# Tuning a minibinder against a TIGR02265 family protein

A tyrosine set among helical leucines marked this site on the target, a TIGR02265 family protein from a Polyangiaceae bacterium. A script made replacements in a 71-residue minibinder, and each mutant was compared with the working design, meaning the best one up to that point. None of these binders was made or assayed, so every structure and binding effect here is a prediction.

Target sequence: MGAPLARMQVYVDALPQGLDSYPECVQKASIYREFLVGIDCEALRPELPPTLRAMIDAPAPVTAWVPEVHASALFLAMSDTFADDTAFVDHVYRGNRRLLDSPLYRLLFRVLGPRTILRGARSRWGLFHRGGVEMVLDLPSDNDAKHAALTLEYPPRVIAPLLALSYAGAFRAAAELSGAQDVSVRVQTHGSEHVTYALSWT

Starting binder: GLKKVIKKFDPDELNYLMRDFYKQRKRLKKKIKNAPDPDSPETLELKKLLKETKEIIKAYRELYGDKFDDN

Predicted complex (target, then binder):
């Protein structure tokens, strides 16, 4: 509303070089552009720093690489337009379902089990995230196991607490679309340079 | 249609998905060939999935030509 985008400001202030931090840590622009769907950008853009406002006014091509901290800061600015953190995490969950809800993905998911899809998630992560945020997947050797651990490793403070919760929603969306039932994704540990999720399903 | 959907994908993501579709086609053909009952509901579903998989591969090849081993 009239708020100064407090979450975004706290995030940027915690980074060693503000919005200039970690320039080699990047993500595909298609991600942030999808999450602008449903956002009142006219209300948001006057409050944004020029660098982030440009992402709305002159969006990068969907295949371009943008700094992870720019996309993250924009996500946190968006979060201030939601009633609460739960509503924002749900927005991210729904956006991830849209990104994965296509005839191509649906057909693949109908053939592959959740374990196989999860193994592919690490490879898919590398198509959209480079130079900083890395995914490490811990799958039990038992092919019938219905759980996994997933760790994101990143430069200091790149993933703020609300972003960590939002990624849990993203991983839940992906697991559900891969056919897993009763999916649970929870933040197990969250530190300055890593976050580990516990995933389970039936 | 399918060509319109395929054109919307990031090229790197599309290449990743098509590798999986070529593998899926091969796996489905093998499962159908080895099925103990060719008329079971399970086998009929596999045949439907194979048809849909072939349609995606055909659309991709018509747009971009052969870029993957299709054995």
């Amino acid at each position: 509303m009239g708020a100064p985008l407090a979450r975004m400001q706290v995030y940027v202030d915690a980074l060693p070089q503000g919005l200039d931090s970690y320039p080699e840590c990047v993500q595909k622009a298609s991600i942030y552009r999808e999450f602008l769907v449903g956002i009142d950008c006219e209300a948001l853009r006057p409050e944004l720093p020029p660098t982030l406002r440009a992402m709305i006014d002159a969006p990068a091509p969907v295949t371009a690489w943008v700094p992870e901290v720019h996309a993250s800061a924009l996500f946190l600015a968006m979060s201030d337009t939601f009633a609460d953190d739960t509503a924002f995490v749900d927005h991210v969950y729904r956006g991830n379902r849209r990104l994965l809800d296509s005839p191509l993905y649906r057909l693949l998911f109908r053939v592959l089990g959740p374990r196989t899809i999860l193994r592919g998630a690490r490879s898919r992560w590398g198509l959209f995230h480079r130079g900083g945020v890395e995914m490490v997947l811990d799958l039990p050797s038992d092919n019938d196991a219905k759980h996994a651990a997933l760790t994101l490793e990143y430069p200091p403070r790149v993933i703020a607490p609300l972003l960590a919760l939002s990624y849990a929603g993203a991983f839940r969306a992906a697991a559900e679309l891969s056919g897993a039932q009763d999916v649970s994704v929870r933040v197990q540990t969250h530190g300055s340079e890593h976050v580990t999720y516990a995933l389970s399903w039936t | 249609g399918l060509k319109k959907v395929i054109k919307k994908f990031d090229p790197d993501e599309l290449n990743y998905l098509m590798r999986d579709f070529y593998k899926q086609r091969k796996r489905l053909k093998k499962k159908i060939k080895n099925a103990p009952d060719p008329d079971s509901p399970e086998t009929l579903e596999l045949k439907k999935l194979l048809k849909e998989t072939k349609e995606i591969i055909k659309a991709y090849r018509e747009l971009y030509g052969d870029k993957f081993d299709d054995n």

In the starting model, the binder's three helices covered that tyrosine, Y105, and the target's neighbouring L104, L107, L108 and V111. Around the rim, acidic binder residues paired with the target's K28 and R110.

## The hydrophobic patch around Y105

The first mutant carried T53V in binder helix 3, where threonine only grazed the target's L107. The predicted effect was positive, and V53 entered the working design. Valine rested against L107, while binder Q24 reached target L112 and binder R27 hydrogen-bonded to the backbone of target V111. Exchanging a hydroxyl for a methyl probably suited the leucine while preserving the side chain's shape.

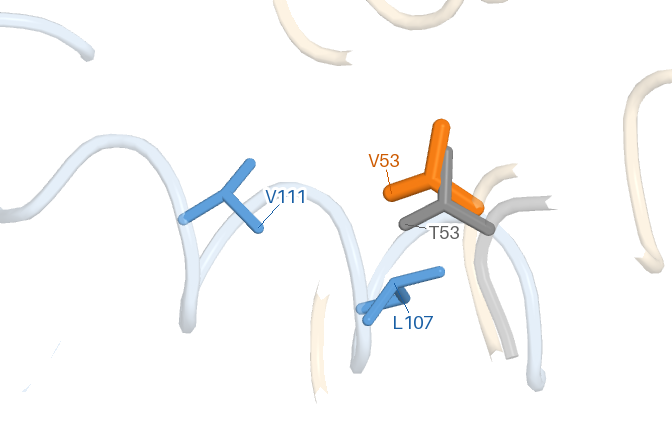
T53V beside target L107 and V111, with the old side chain in gray, the new one in orange and target residues in blue. Only one of the repeated predictions is pictured each time, with dashes for its possible hydrogen bonds; the text goes by what most predictions agree on, which may be fewer bonds.

In binder helix 2, L17F replaced a leucine lying against target L104 and Y105. This mutant was expected to be a much weaker binder and was dropped. The ring kept those neighbours and added target L108, but binder I6 lost contact with L104. The extra bulk may have disturbed the packing nearby.

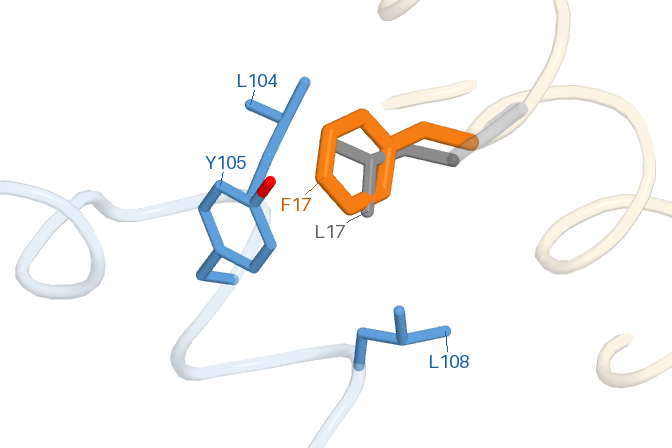
L17F with target L104, Y105 and L108.

E13S shortened a helix 2 glutamate that hydrogen-bonded to target Y105 and lay against both Y105 and F128. It was expected to reduce affinity, so E13 stayed. Serine merely brushed target L127 and F128, and was presumably too short to reproduce the glutamate's fit against the aromatic rings.

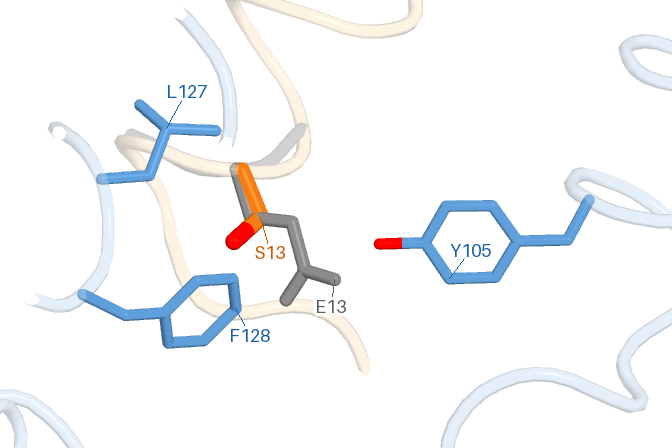
E13S with target Y105, L127 and F128.

I56V trimmed a helix 3 isoleucine that touched target L104 and L107. Predicted binding was essentially unchanged, and the mutant was set aside. Valine held only L104, and binder Y16 lost its hydrogen bond to the backbone of target G120. The lost contacts apparently mattered little.

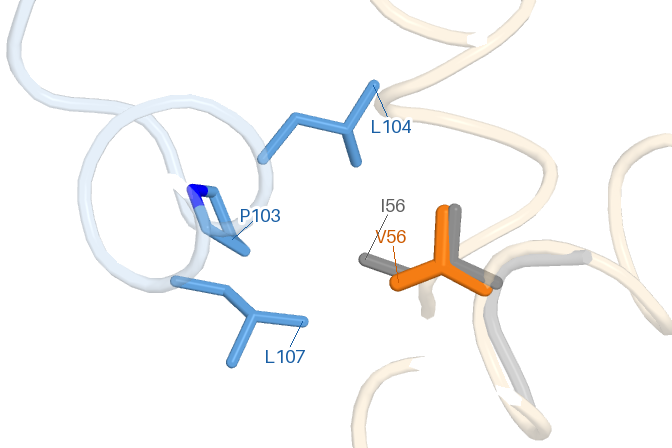
I56V with target P103, L104 and L107.

The next mutant combined Q24S and L28F in helix 2 with I56V. On the target, the glutamine had touched V111 and L112, the leucine had skimmed V111, and the isoleucine had met L104 and L107. The combination was expected to be a stronger binder, and all three replacements were carried forward.

S24 and F28 both sat against V111, while V56 made only glancing contacts. Binder L17 also gained target L108, and binder D20 gained target L112. Helix 2 may have settled more snugly, but this comparison could not credit any single replacement.

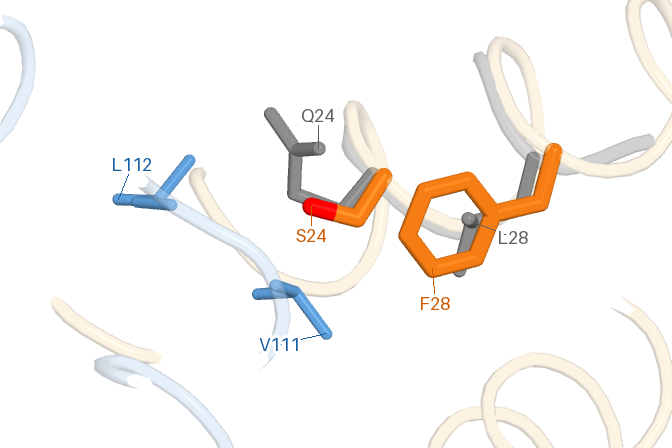
Q24S and L28F with target V111 and L112.

L17F was then tried on this new background, where the leucine touched target L104, Y105 and L108. The predicted effect was negative, and leucine remained. Phenylalanine met the same residues, and new contacts appeared between binder E13, F21 and V56 and target L127, V111 and L104, respectively. Those gains did not explain the result, though both attempts suggested that the ring fitted this space less well than leucine.

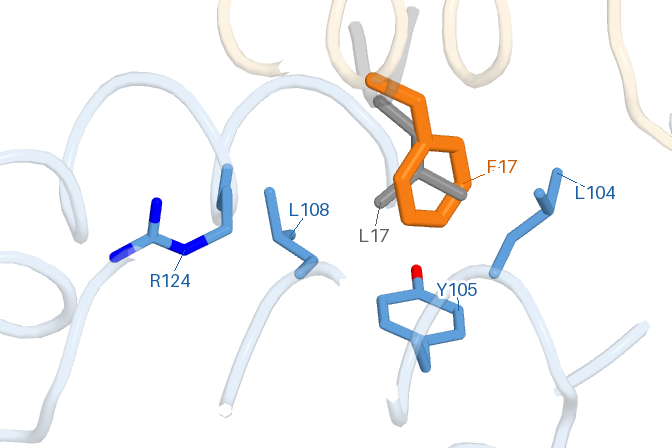
L17F with target L104, Y105, L108 and R124.

## The binder's first helix and its neighbours

K8S replaced a helix 1 lysine that had no lasting contact with the target. The predicted effect was neutral, and K8 was kept. Serine did not engage the target either, consistent with a position outside the interface.

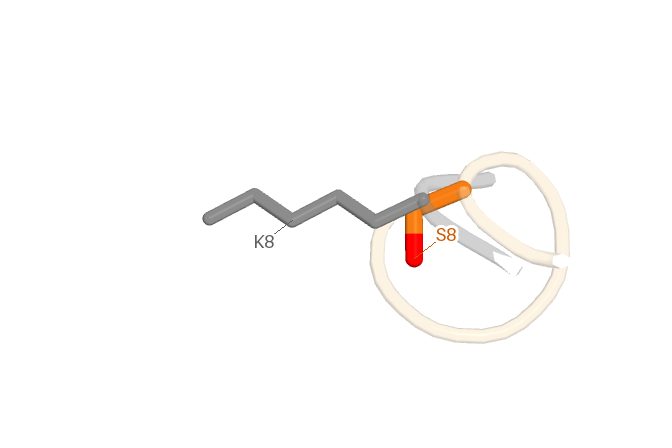
K8S, with no target residue near enough to be drawn.

F9Y, E13S and E45R came together. Binder F9, in the loop after helix 1, had lain against target L104 and Y105, binder E13 had engaged Y105 and F128, and E45 in helix 3 had formed a salt bridge with target R110. The set was expected to reduce affinity and was discarded.

Y9 kept its neighbours and added hydrogen bonds to target S102 and the L104 backbone. S13 hydrogen-bonded to Y105 but lost the packing, and R45 scarcely reached R110. Among other shifts, binder I6 left L104. Lost charge pairing and the short serine were plausible causes, although only E13S had been tried alone.

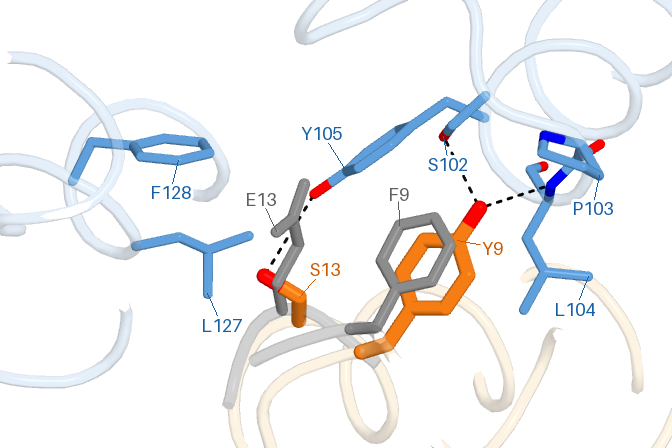
F9Y and E13S with target S102, P103, L104, Y105, L127 and F128.

## Along binder helix 2 and its preceding loop

F21V removed a helix 2 ring that spanned target L104, L107 and L108. The predicted effect was strongly negative, so F21 stayed. Valine reached only L108, while binder I6 lost L104 and binder D20 lost L108. The small side chain probably left the middle of the hydrophobic interface underfilled.

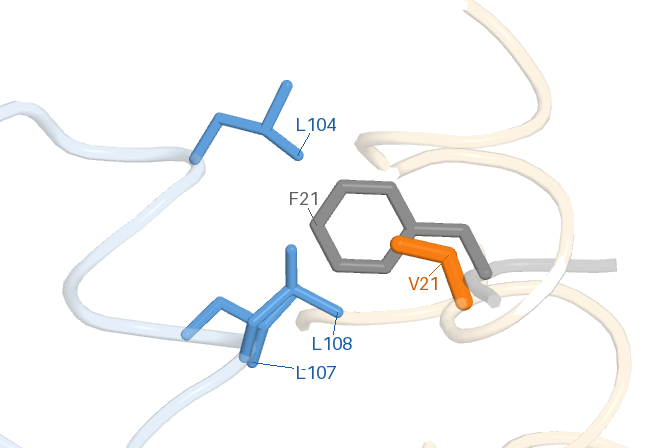
F21V with target L104, L107 and L108.

In the binder's loop, D10R reversed the charge of an aspartate that paired with target K28 and touched T63. A weaker binder was expected, and the mutant was not kept. Arginine contacted both residues and hydrogen-bonded to the backbone of target L127, but it placed a positive charge beside K28. Trading attraction for repulsion likely outweighed the new bond.

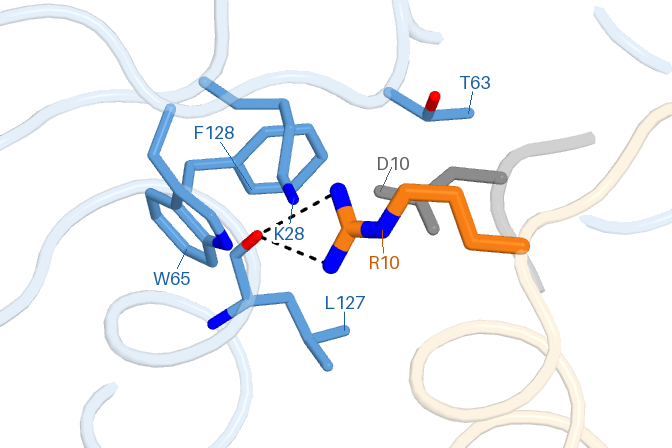
D10R with target K28, T63, W65, L127 and F128.

F28L restored the binder's original leucine where phenylalanine rested on target V111. Expected affinity hardly moved, and F28 remained. Leucine only grazed V111, and binder S24 lost its contact there. The ring therefore seemed unnecessary for the earlier triple mutant's gain. With I56V also neutral alone, Q24S became the likeliest contributor, although it was never tried by itself.

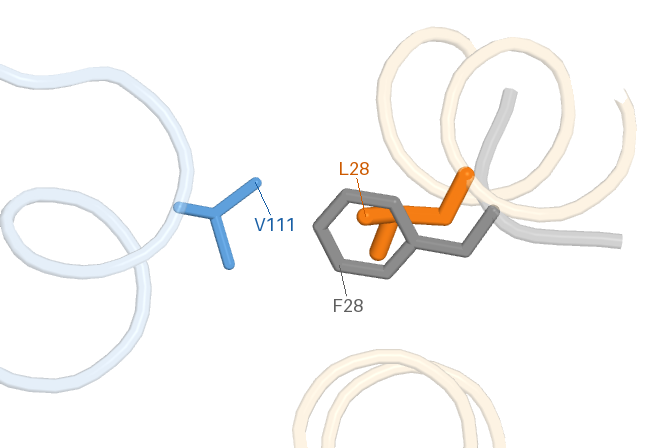
F28L with target V111.

F28M exchanged the same ring on target V111 for a flexible side chain. No appreciable change in binding was predicted, and the working design stood. Methionine maintained the V111 contact, though binder S24 lost its own and binder L17 lost target L108. This position appeared to tolerate several hydrophobic shapes.

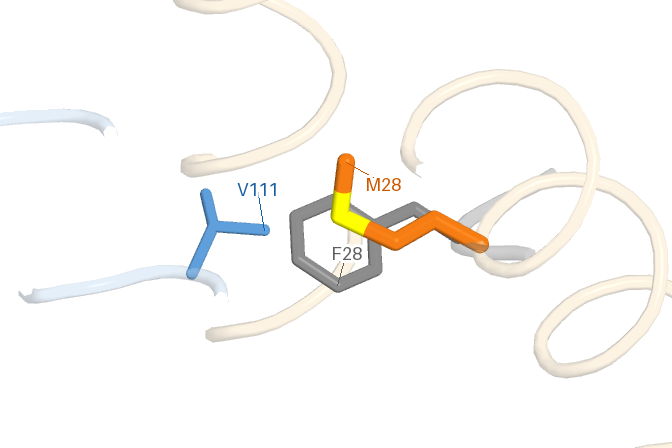
F28M with target V111.

## The edges of the patch and the basic rim

D12E lengthened a helix 2 aspartate that, in the working design, only skimmed target K28, L127 and R130. The predicted effect was neutral, so D12 was retained. Glutamate formed a salt bridge with R130, and binder E13 gained L127. A salt bridge at the rim competes with water, which may explain the lack of benefit.

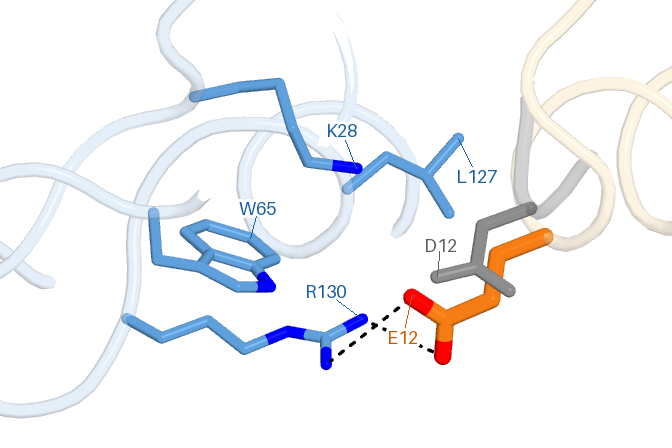
D12E with target K28, W65, L127 and R130.

In binder helix 3, L49A cut back a leucine lying along target R110. The replacement was expected to reduce affinity and was rejected. Alanine made only faint contact with target R110 and V111, although binder V56 gained L104. Leucine had probably been covering the nonpolar stem of the arginine.

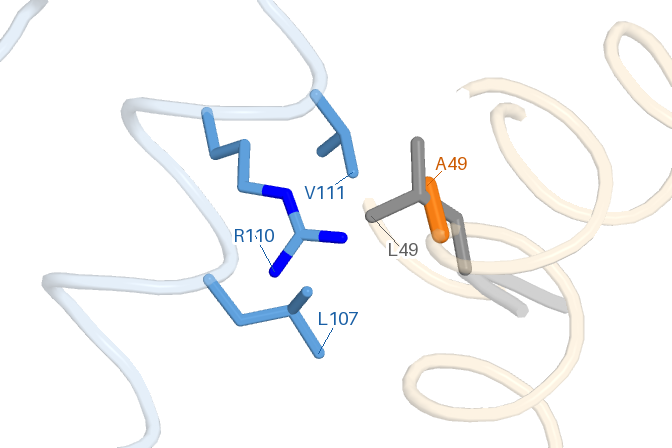
L49A with target L107, R110 and V111.

D20I replaced a helix 2 aspartate that sat against target L108 and L112. It was expected to enhance affinity, and I20 joined the working design. Isoleucine touched the same leucines, while binder Y16 lost target S123. The likely benefit was chemical, since a hydrocarbon avoids the cost of stripping water from a carboxylate beside nonpolar partners.

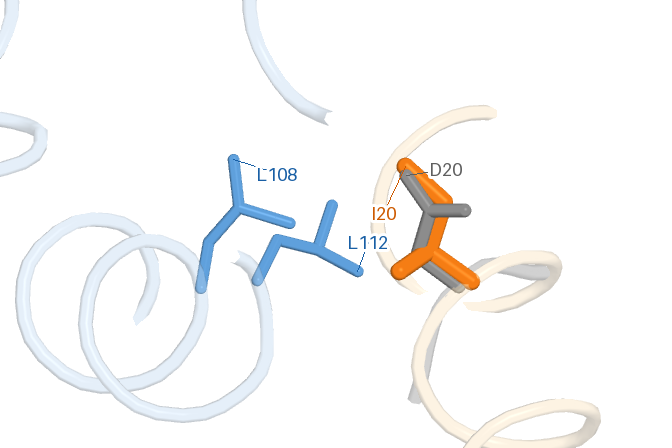
D20I with target L108 and L112.

D10M put an uncharged side chain in place of the loop aspartate that bridged to target K28 and touched T63. The predicted effect was negative, and D10 stayed. Methionine lay against both residues without the salt bridge, and binder Y16 gained a hydrogen bond to target R124. Together with D10R, this suggested that the negative charge itself mattered.

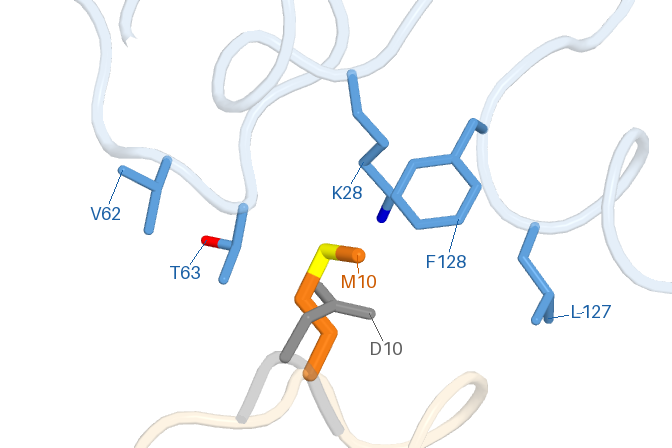
D10M with target K28, V62, T63, L127 and F128.

Y16Q replaced a helix 2 tyrosine resting on target R124 and L127. This mutant was expected to be a weaker binder and was not adopted. Glutamine kept both contacts and hydrogen-bonded to target S123, while binder D10 lost target T63. The broad aromatic face probably offered packing that the new bond could not replace.

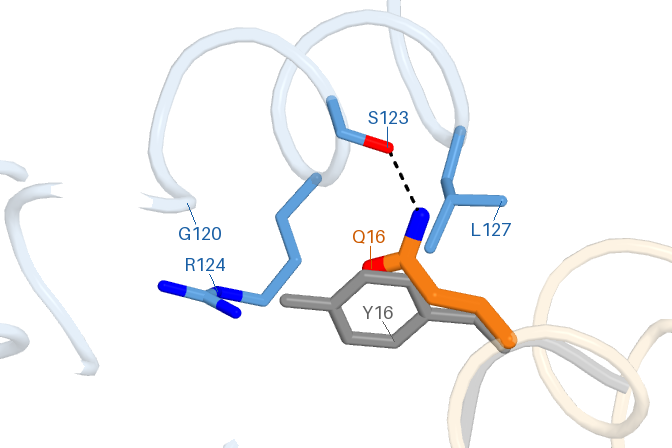
Y16Q with target G120, S123, R124 and L127.

## The whole interface

The best design overall carried D20I, Q24S, L28F, T53V and I56V. It was expected to be a much stronger binder than the starting design, and its interface was modelled with confidence.

Final binder: GLKKVIKKFDPDELNYLMRIFYKSRKRFKKKIKNAPDPDSPETLELKKLLKEVKEVIKAYRELYGDKFDDN

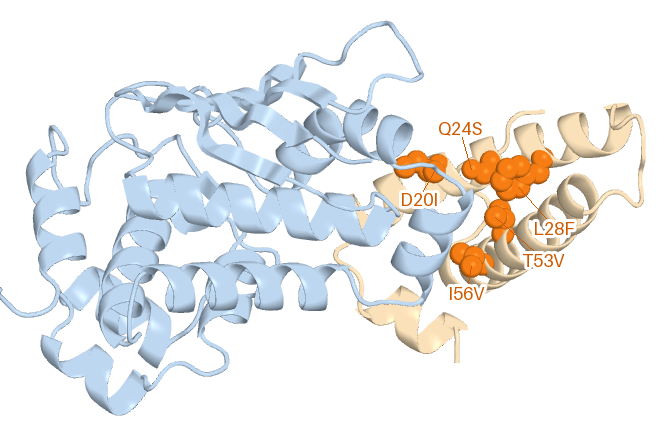
The final complex, with the target in pale blue, the binder in pale orange and side chains that differ from the start as orange spheres.

The predictions favored a well-fitted hydrophobic surface over the target's L104, Y105, L107, L108 and L112. On the binder, that meant a large ring at 21, leucine at 17, and nonpolar side chains such as isoleucine at 20 and valine at 53. Around this core, they favored an acid at 10 facing target K28, glutamate at 13 reaching Y105 and F128, tyrosine at 16 over R124 and L127, and leucine at 49 along R110. Binder positions 8, 12, 28 and 56 tolerated the alternatives tried.

The predictions argued against enlarging 17 to phenylalanine, shrinking 13, 16, 21 or 49, and removing the negative charge at 10. Matching side-chain size and polarity to the target's surface counted for more in these models than simply adding contacts.